Interviewer: The target is a beta-lactamase hydrolase-like protein with a phosphatase-like domain, from unclassified Betaproteobacteria. The binder is a 73-residue minibinder.
Target sequence: MQQLLFTGLFMNHTPHWITDEIAISGQISVENLHDIKKMGFKSIICNRPDFESDKKQPTKISIENEAKNLGISFEFLPVSSNYQSEEEASKMATHLDKLPKPILAYCRTGGRCSSLIGLSVQLGFYKF
Starting binder sequence: QRRRFRSPQSLLIFFRLIFENYRQNRRRRGRRRYRSFGRLVRFARKLFRRFAGDDPEAVREFRELLDRAIRQQ

Co-folded model of the target and the binder:
């Protein structure tokens, strides 16, 4: 009955746990990082290129700098909204395997992060 | 052995995000598309059956999720 409410499913900055070690969100901001630290996240992966669609999008460097100040590992693996390659999926799998856990992966809405993780599993680079 | 997905609902949200991203981007020109829709559905069915296939409510929700994705093709 209410499927139309979430056409184009949109995640805000609130992390949604997929596994005990991996969570996904939409765009986060610098002021969210204190709460992200308090939730226990040890690493962040940013899948969103800078300057994508609006002037209010925080730059990855602003997020990275605050993560560094809080002792949170940060990896920048930007991917296009319309294409994720095998190479990007392989790099994502490496991050998911090697980074301190738990990991928060974010993009604009959580969609690209989820697709890239899914592709890494589908291709055999990462295993749940 | 560690838990893979927090719950069947975590897995359903994961699939909803994947299929919505596919829908929003399936017709981009000049770029190689990643996996075909059919391969994505087979992947989702296999993963779902493995991790949440014994939860009747989750099965019903997954079926609805796939039916919607197929209709939106």
């Amino acid at each position: 009955m209410q499927q139309l409410l979430f056409t184009g499913l949109f995640m805000n900055h609130t992390p949604h746990w997929i596994t005990d070690e991996i969570a996904i969100s939409g765009q986060i901001s610098v002021e969210n990082l204190h709460d992200i630290k308090k939730m226990g996240f040890k690493s962040i992966i940013c899948n969103r290129p800078d300057f994508e669609s609006d002037k209010k999008q925080p730059t990855k460097i602003s997020i990275e700098n605050e993560a560094k100040n809080l002792g949170i590992s940060f990896e920048f693996l930007p991917v296009s909204s319309n294409y994720q390659s095998e190479e990007e999926a392989s790099k994502m799998a490496t991050h998911l395997d090697k980074l301190p856990k738990p990991i928060l992966a974010y993009c604009r809405t959580g969609g690209r992060c989820s697709s890239l993780i899914g592709l890494s599993v589908q291709l055999g680079f990462y295993k749940f | 052995q560690r838990r893979r997905f927090r719950s069947p609902q975590s897995l359903l949200i994961f699939f909803r995000l994947i299929f919505e991203n596919y829908r929003q981007n399936r017709r981009r020109r000049g770029r190689r598309r990643y996996r075909s829709f059919g391969r994505l559905v087979r992947f989702a069915r296999k993963l779902f059956r493995r991790f949440a296939g014994d939860d009747p409510e989750a099965v019903r929700e997954f079926r609805e999720l796939l039916d919607r994705a197929i209709r939106q093709q």
Where on the target does the binder sit?

Designer: On a surface built from the target's strand and loop H16 to E21, the loop S81 to S85, the stretch G110 to Q122, and the chain end Y126 to F128. It offers greasy patches, polar backbone and a few acidic side chains. The structures are models, and every effect on binding described here comes from a computed comparison, not an experiment. Each mutant is compared with the parent, the best design so far.

Interviewer: Can you tell me whether predicted binding gets worse or better with the F5V/R35S mutant?

Designer: In the parent, loop residue F5 packs against the target's I18 and F128, and loop residue R35 rests on the target's L119. Most likely neither: the prediction is about level, and the parent stays. V5 keeps F128 but loses I18, and S35 has no lasting contact. Both new side chains are smaller, which probably explains the shorter reach.

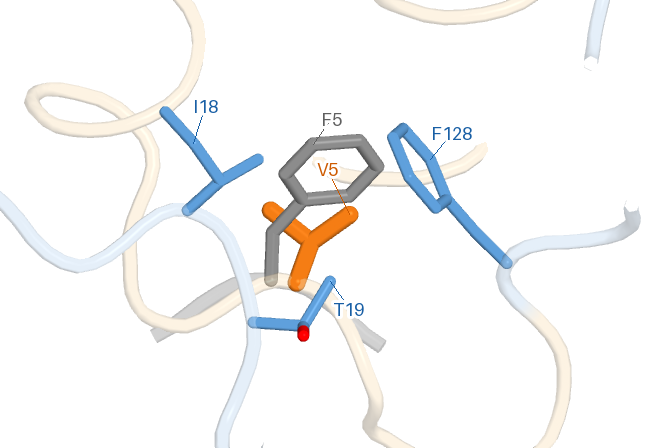
Close-up of F5V, with the old side chain in gray, the new one in orange and the target's I18, T19 and F128 in blue. In every panel, a dashed line is a polar contact in that particular model; the text follows the consensus of the predictions, so the two can differ.

Interviewer: Does R4Y/E20Y bring about stronger predicted binding than the parent's?

Designer: Loop residue R4 only brushes the target's I18, T19 and D20, and E20, on the first helix, skims T7, G8 and L9. No, binding is predicted to weaken, so the parent stays. Y4 gains a backbone-to-backbone hydrogen bond with the target's D20, and Y20 packs on L9. The binder's S10 swaps its hydrogen bond from the backbone of W17 to that of I18. These contacts don't explain the loss.

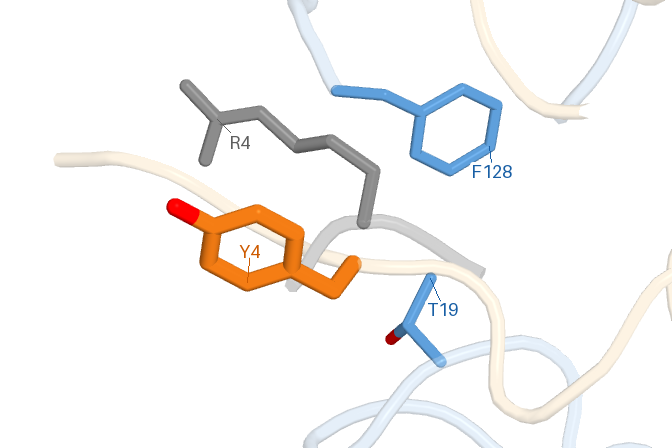
Close-up of R4Y beside the target's T19 and F128.

Interviewer: Is it correct to say that N21Q/R33I outperforms the parent in predicted binding?

Designer: Helix residue N21 packs on the target's G111 and S115 and hydrogen-bonds to S115. R33, in the loop after that helix, lies near N82 and Y83. Incorrect; predicted performance is on par, and the parent stays. Q21 packs on Q84, G111, R112 and S115, and bonds to the backbone of S81 and R112. I33 holds nothing steadily. Glutamine is longer but still polar, which may be why position 21 copes.

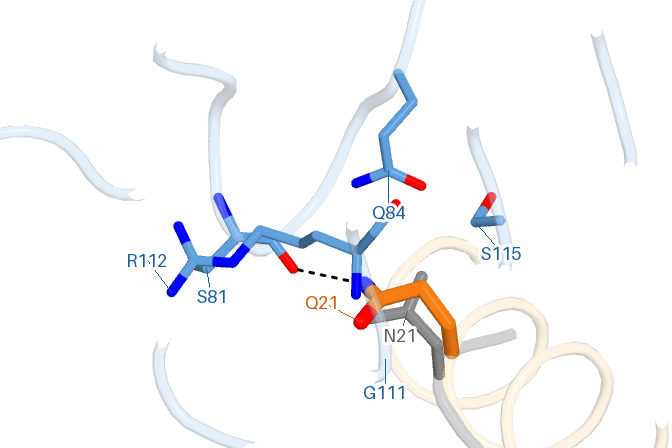
Close-up of N21Q with the target's S81, Q84, G111, R112 and S115.

Interviewer: What happens to predicted binding when the binder carries S10A/R32S?

Designer: S10, early in the first helix, hydrogen-bonds to the backbone of the target's W17 and packs on I18. Loop residue R32 packs on Y83. Binding probably stays level, so the parent stays. A10 cannot make that side-chain hydrogen bond, and S32 merely grazes Y83. Elsewhere, the binder's R33 forms a salt bridge with the target's E86 and N25 bonds to Q84, which may offset the losses.

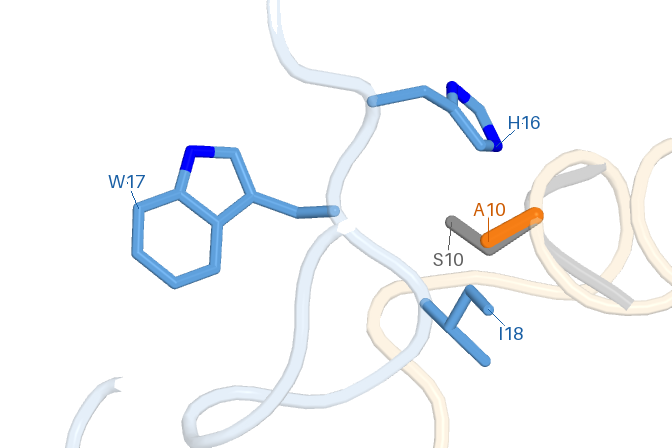
Close-up of S10A with the target's H16, W17 and I18.

Interviewer: Can you tell me whether Q24E/D67A makes predicted binding worse or better?

Designer: Q24 is on the first helix and D67 on the third, and neither holds a steady contact with the target. Better, most likely, and this mutant becomes the parent. Yet E24 and A67 don't touch the target steadily either, so the contacts leave the predicted gain unexplained. Nor can it be assigned to one change.

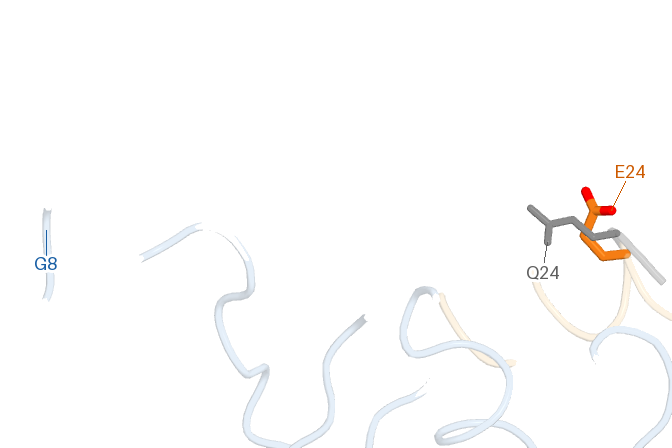
Close-up of Q24E with the target's G8.

Interviewer: Does R2P/R4A bring about stronger predicted binding than the new parent's?

Designer: Both residues sit in the loop at the binder's start. R2 just reaches the target's F128, and R4 lies near I18, T19 and D20. Yes, the prediction is for tighter binding, and this mutant becomes the parent. P2 makes a backbone-to-backbone hydrogen bond with D20 and packs on E21, while A4 stays near its old neighbors. The binder's R3 and R50 now bond to the backbone of K127 and F128, though L17 lets go of I24. The added contacts fit the predicted gain, but the two changes aren't separated.

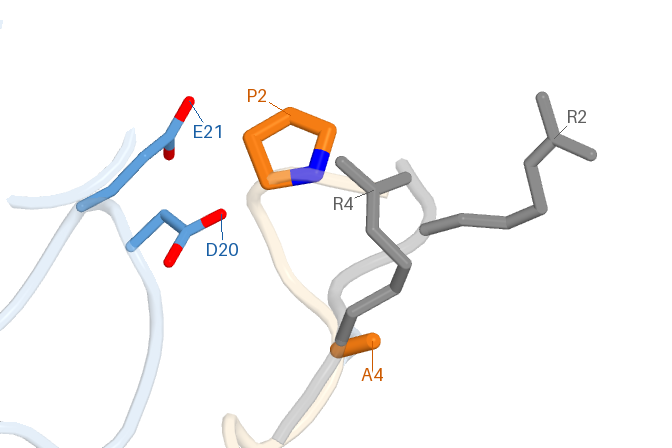
Close-up of R2P and R4A, the old binder laid onto the new pose, with the target's D20 and E21.

Interviewer: Is it correct to say that I18M/N25G outperforms this parent in predicted binding?

Designer: Both residues are on the first helix: the binder's I18 packs on the target's S114, and N25 on N82. Incorrect; performance is predicted to be on par, and the parent stays. M18 sits loosely by G111, S114 and S115, and G25 stays close to S81 and N82. R3 loses its bond to the backbone of K127. Methionine is greasy like isoleucine, which may help position 18 tolerate the swap.

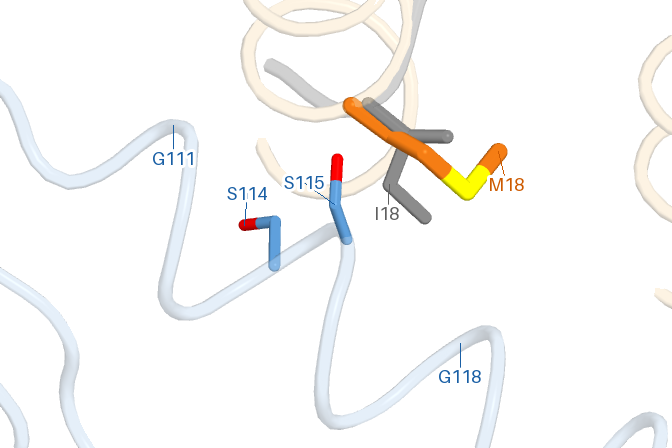
Close-up of I18M with the target's G111, S114, S115 and G118.

Interviewer: What happens to predicted binding with R28Q/R33D?

Designer: R28, near the end of the first helix, packs on the target's N82. R33 has no steady contact in this parent. Binding probably stays level, and the parent stays. Q28 packs on S81 and N82 and hydrogen-bonds to S81, and the binder's R29 joins in on N82. D33 still touches nothing firmly. Glutamine's polar side chain seems to suit this polar spot as well as arginine does.

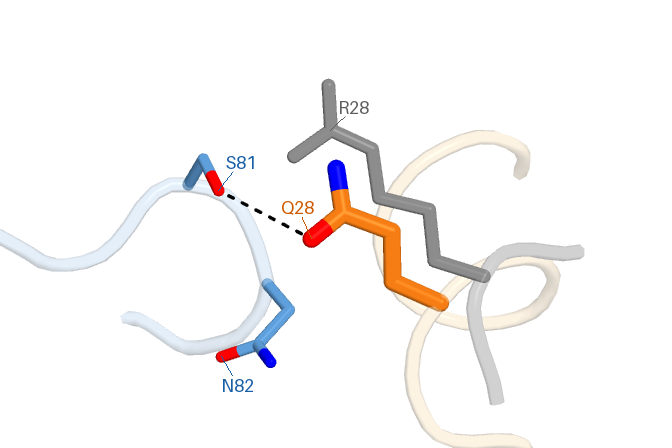
Close-up of R28Q with the target's S81 and N82.

Interviewer: Can you tell me whether predicted binding gets worse or better with R6Q/L17H?

Designer: Loop residue R6 packs on the target's W17 and T19, pairs backbone to backbone with I18, and forms a salt bridge with D20. Helix residue L17 packs on G110, G111 and S114. Worse, most likely, and by a large margin; the parent stays. Q6 still packs on W17, T19 and D20, but the salt bridge and backbone bond are gone. H17 packs on I24, G111 and S114. P2 loses its contacts with D20 and E21, and R3 its salt bridge with D97. Glutamine has no charge to offer D20, a likely part of the harm, though L17H may contribute.

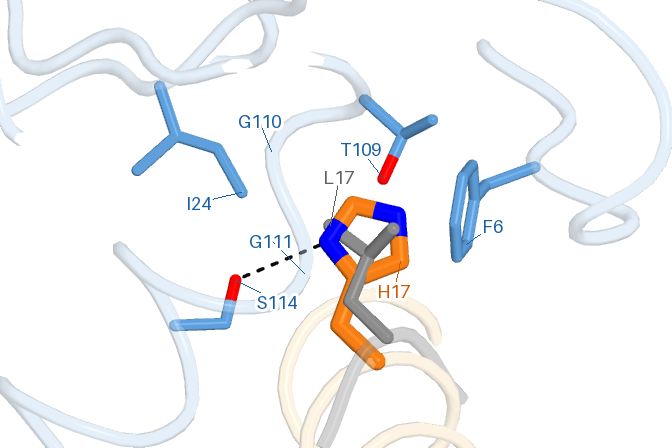
Close-up of L17H with the target's F6, I24, T109, G110, G111 and S114.

Interviewer: Does F14Y/L47F bring about stronger predicted binding than the parent's?

Designer: F14, in the middle of the first helix, packs on the target's I18, S114, I117 and F128. L47, on the second helix, packs on F128. No, binding is predicted to weaken greatly, and the parent stays. The model settles on no reliable placement, so there are no new contacts to read. Tyrosine adds a polar group in a largely greasy pocket, which may hurt, but L47F could share the blame.

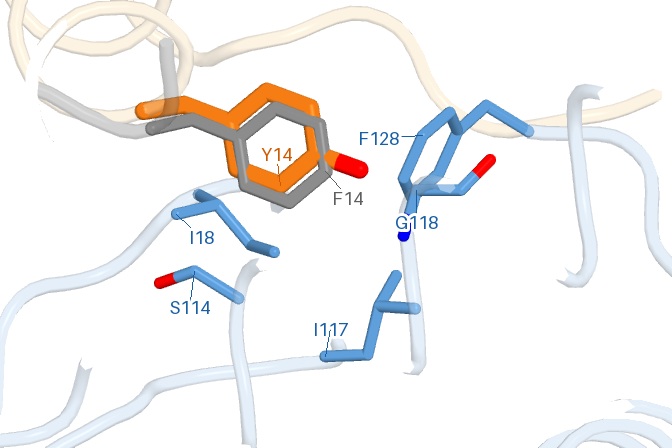
Close-up of F14Y with the target's I18, S114, I117, G118 and F128.

Interviewer: Is it correct to say that F14N/Y34W outperforms the parent in predicted binding?

Designer: F14 has the same four partners, and loop residue Y34 packs on the target's Y83 and hydrogen-bonds to Q84. Incorrect; it is predicted to underperform badly, and the parent stays. Again the modelled complex is too uncertain to give contacts. Asparagine is small and polar, probably a poor replacement for a greasy aromatic ring, though Y34W is not ruled out as a cause.

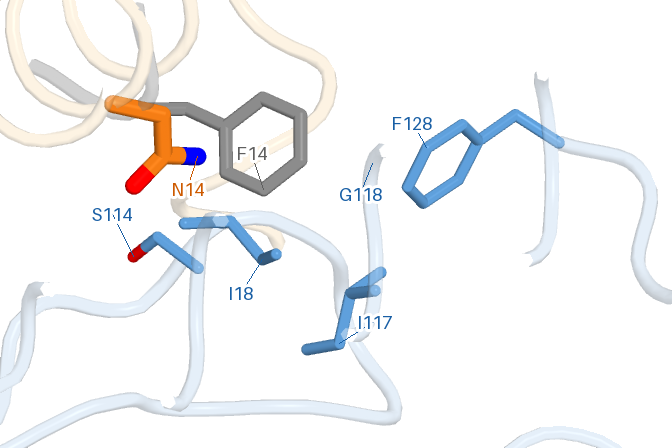
Close-up of F14N, laid onto the earlier design's pose, with the target's I18, S114, I117, G118 and F128.

Interviewer: What happens to predicted binding with Y34R/R35S?

Designer: Y34 makes the contacts just described, and R35 packs on the target's L119. Binding probably stays level, and the parent stays. Neither R34 nor S35 keeps a steady contact. The binder's N25 gains a hydrogen bond to the backbone of N82 and R27 packs on Y83, while R28 leaves N82. Those gains may compensate, and this loop looks forgiving.

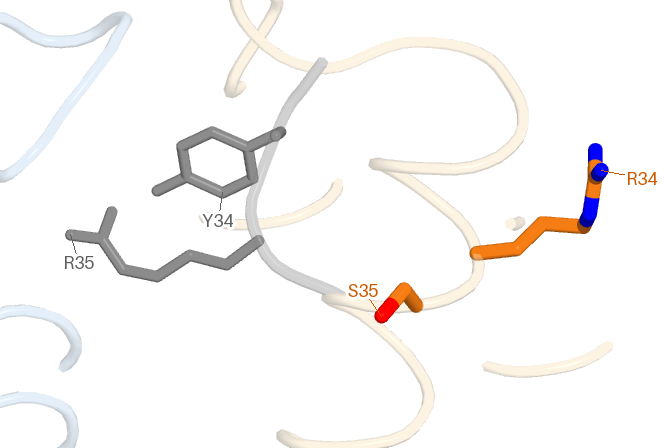
Close-up of Y34R and R35S, with the old binder laid onto the new pose.

Interviewer: Can you tell me whether S10L/N25D makes predicted binding worse or better?

Designer: S10 hydrogen-bonds to the backbone of the target's W17 and packs on I18; N25 packs on N82. Worse, most likely, and by a lot, so the parent stays. No trustworthy pose emerges. S10A and N25G, each in another pair, were predicted level, so losing the old side chains may matter less than what replaces them: a bulky leucine, a charged aspartate, or both.

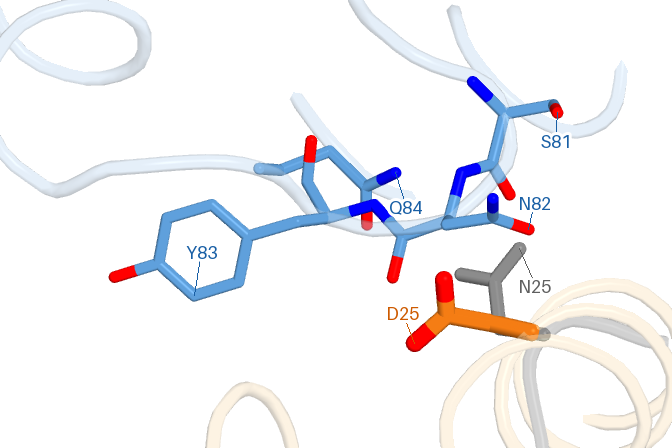
Close-up of N25D, laid onto the earlier design's pose, with the target's S81, N82, Y83 and Q84.

Interviewer: Does A4M/F43Y bring about stronger predicted binding than the parent's?

Designer: A4 lies near the target's I18, T19 and D20. F43, on the second helix, packs on G118, V121 and Q122. No, binding is predicted to weaken sharply, and the parent stays. The placement is unreliable, so contacts can't explain why. M4 is much bulkier and Y43 more polar; either could be at fault.

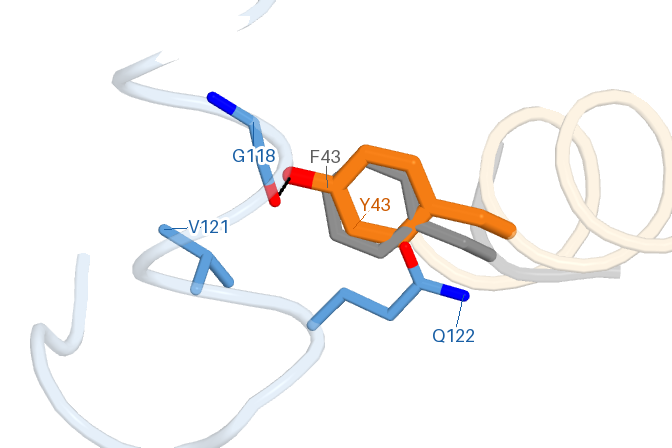
Close-up of F43Y with the target's G118, V121 and Q122.

Interviewer: Is it correct to say that F14Q/I18H outperforms the parent in predicted binding?

Designer: F14 fills its pocket between the target's I18, S114, I117 and F128, and the binder's I18 packs on S114. Incorrect; it is predicted to fall far short, and the parent stays. The model gives no dependable pose. Both changes replace greasy side chains with polar ones, which probably suits this area badly.

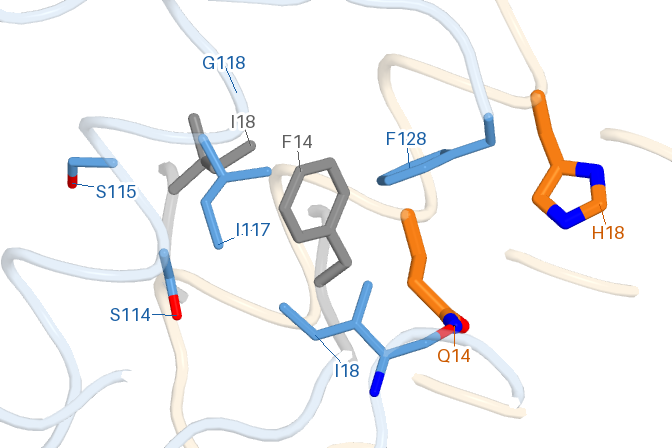
Close-up of F14Q and I18H with the target's I18, S114, S115, I117, G118 and F128.

Interviewer: What happens to predicted binding with P2K/N21R?

Designer: P2 bonds backbone to backbone with the target's D20 and packs on E21. N21 packs on G111 and R112 and hydrogen-bonds to S115. Binding probably deteriorates badly, and the parent stays. K2 only hovers by D20 and E21. R21 packs on Q84, G111, R112 and S115 and bonds to the backbone of S81, but R3 loses its salt bridges with E21 and D97. R21 also brings positive charge beside the target's own R112, a possible cost.

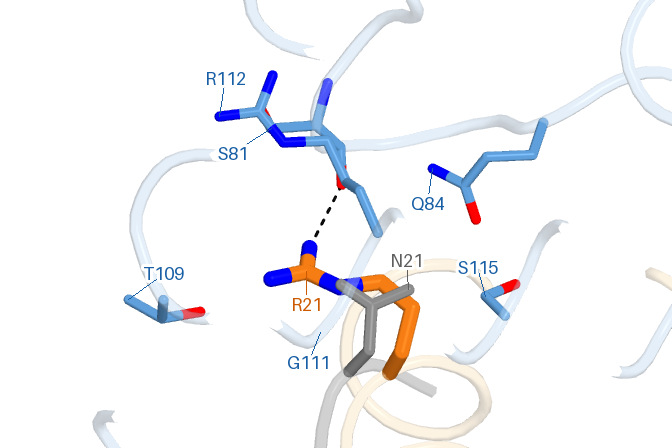
Close-up of N21R with the target's S81, Q84, T109, G111, R112 and S115.

Interviewer: Can you tell me whether I13V/F14L makes predicted binding worse or better?

Designer: I13, on the first helix, packs on the target's H16, beside F14 and its four partners. Worse, most likely, again by a large margin; the parent stays. V13 loses H16, and L14 keeps S114 and F128 but drops I18 and I117. Leucine is greasy but smaller than phenylalanine and not aromatic, so it probably fills the pocket less well.

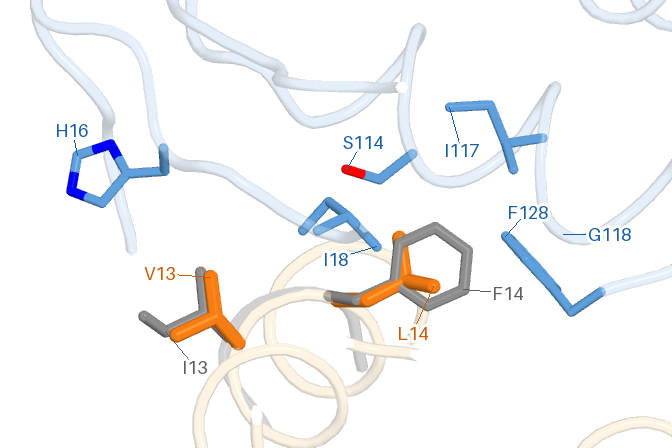
Close-up of I13V and F14L with the target's H16, I18, S114, I117, G118 and F128.

Interviewer: Which design stands as the overall best?

Designer: The one carrying Q24E/D67A and R2P/R4A, predicted to bind better than the start.
Final binder sequence: QPRAFRSPQSLLIFFRLIFENYRENRRRRGRRRYRSFGRLVRFARKLFRRFAGDDPEAVREFRELLARAIRQQ

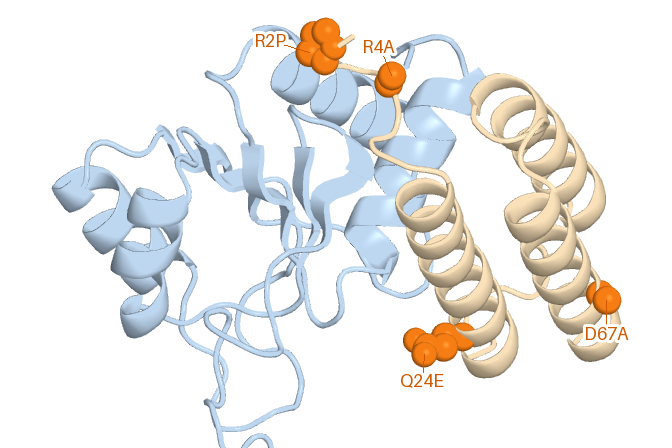
The whole final complex, target pale blue and binder pale orange, with the side chains that differ from the start as orange spheres.

Interviewer: So what does this target want from a binder?

Designer: The predictions favor a large, greasy aromatic at position 14, against the target's I18, S114, I117 and F128. Tyrosine, asparagine, glutamine and leucine all come with heavy predicted losses there, though always beside a second change. They also favor keeping arginine at 6, facing D20, and the greasy L17 and F43, with the same caution about paired changes. R3, never changed itself, reaches the acidic E21 and D97. At the start of the chain, proline at 2 with alanine at 4 looks best.

Other positions seem to give more room. Position 21 accepts glutamine, but arginine is a risk; 10 accepts alanine, but leucine is a risk; 18 accepts methionine, but histidine is a risk. Positions 5, 28, 33 and 35 tolerate the changes tried, and 34 tolerates arginine. What the predictions suggest avoiding, then, is polar side chains in the greasy pocket, and added bulk or charge where the fit is already close. Whether any of these designs really binds remains unknown.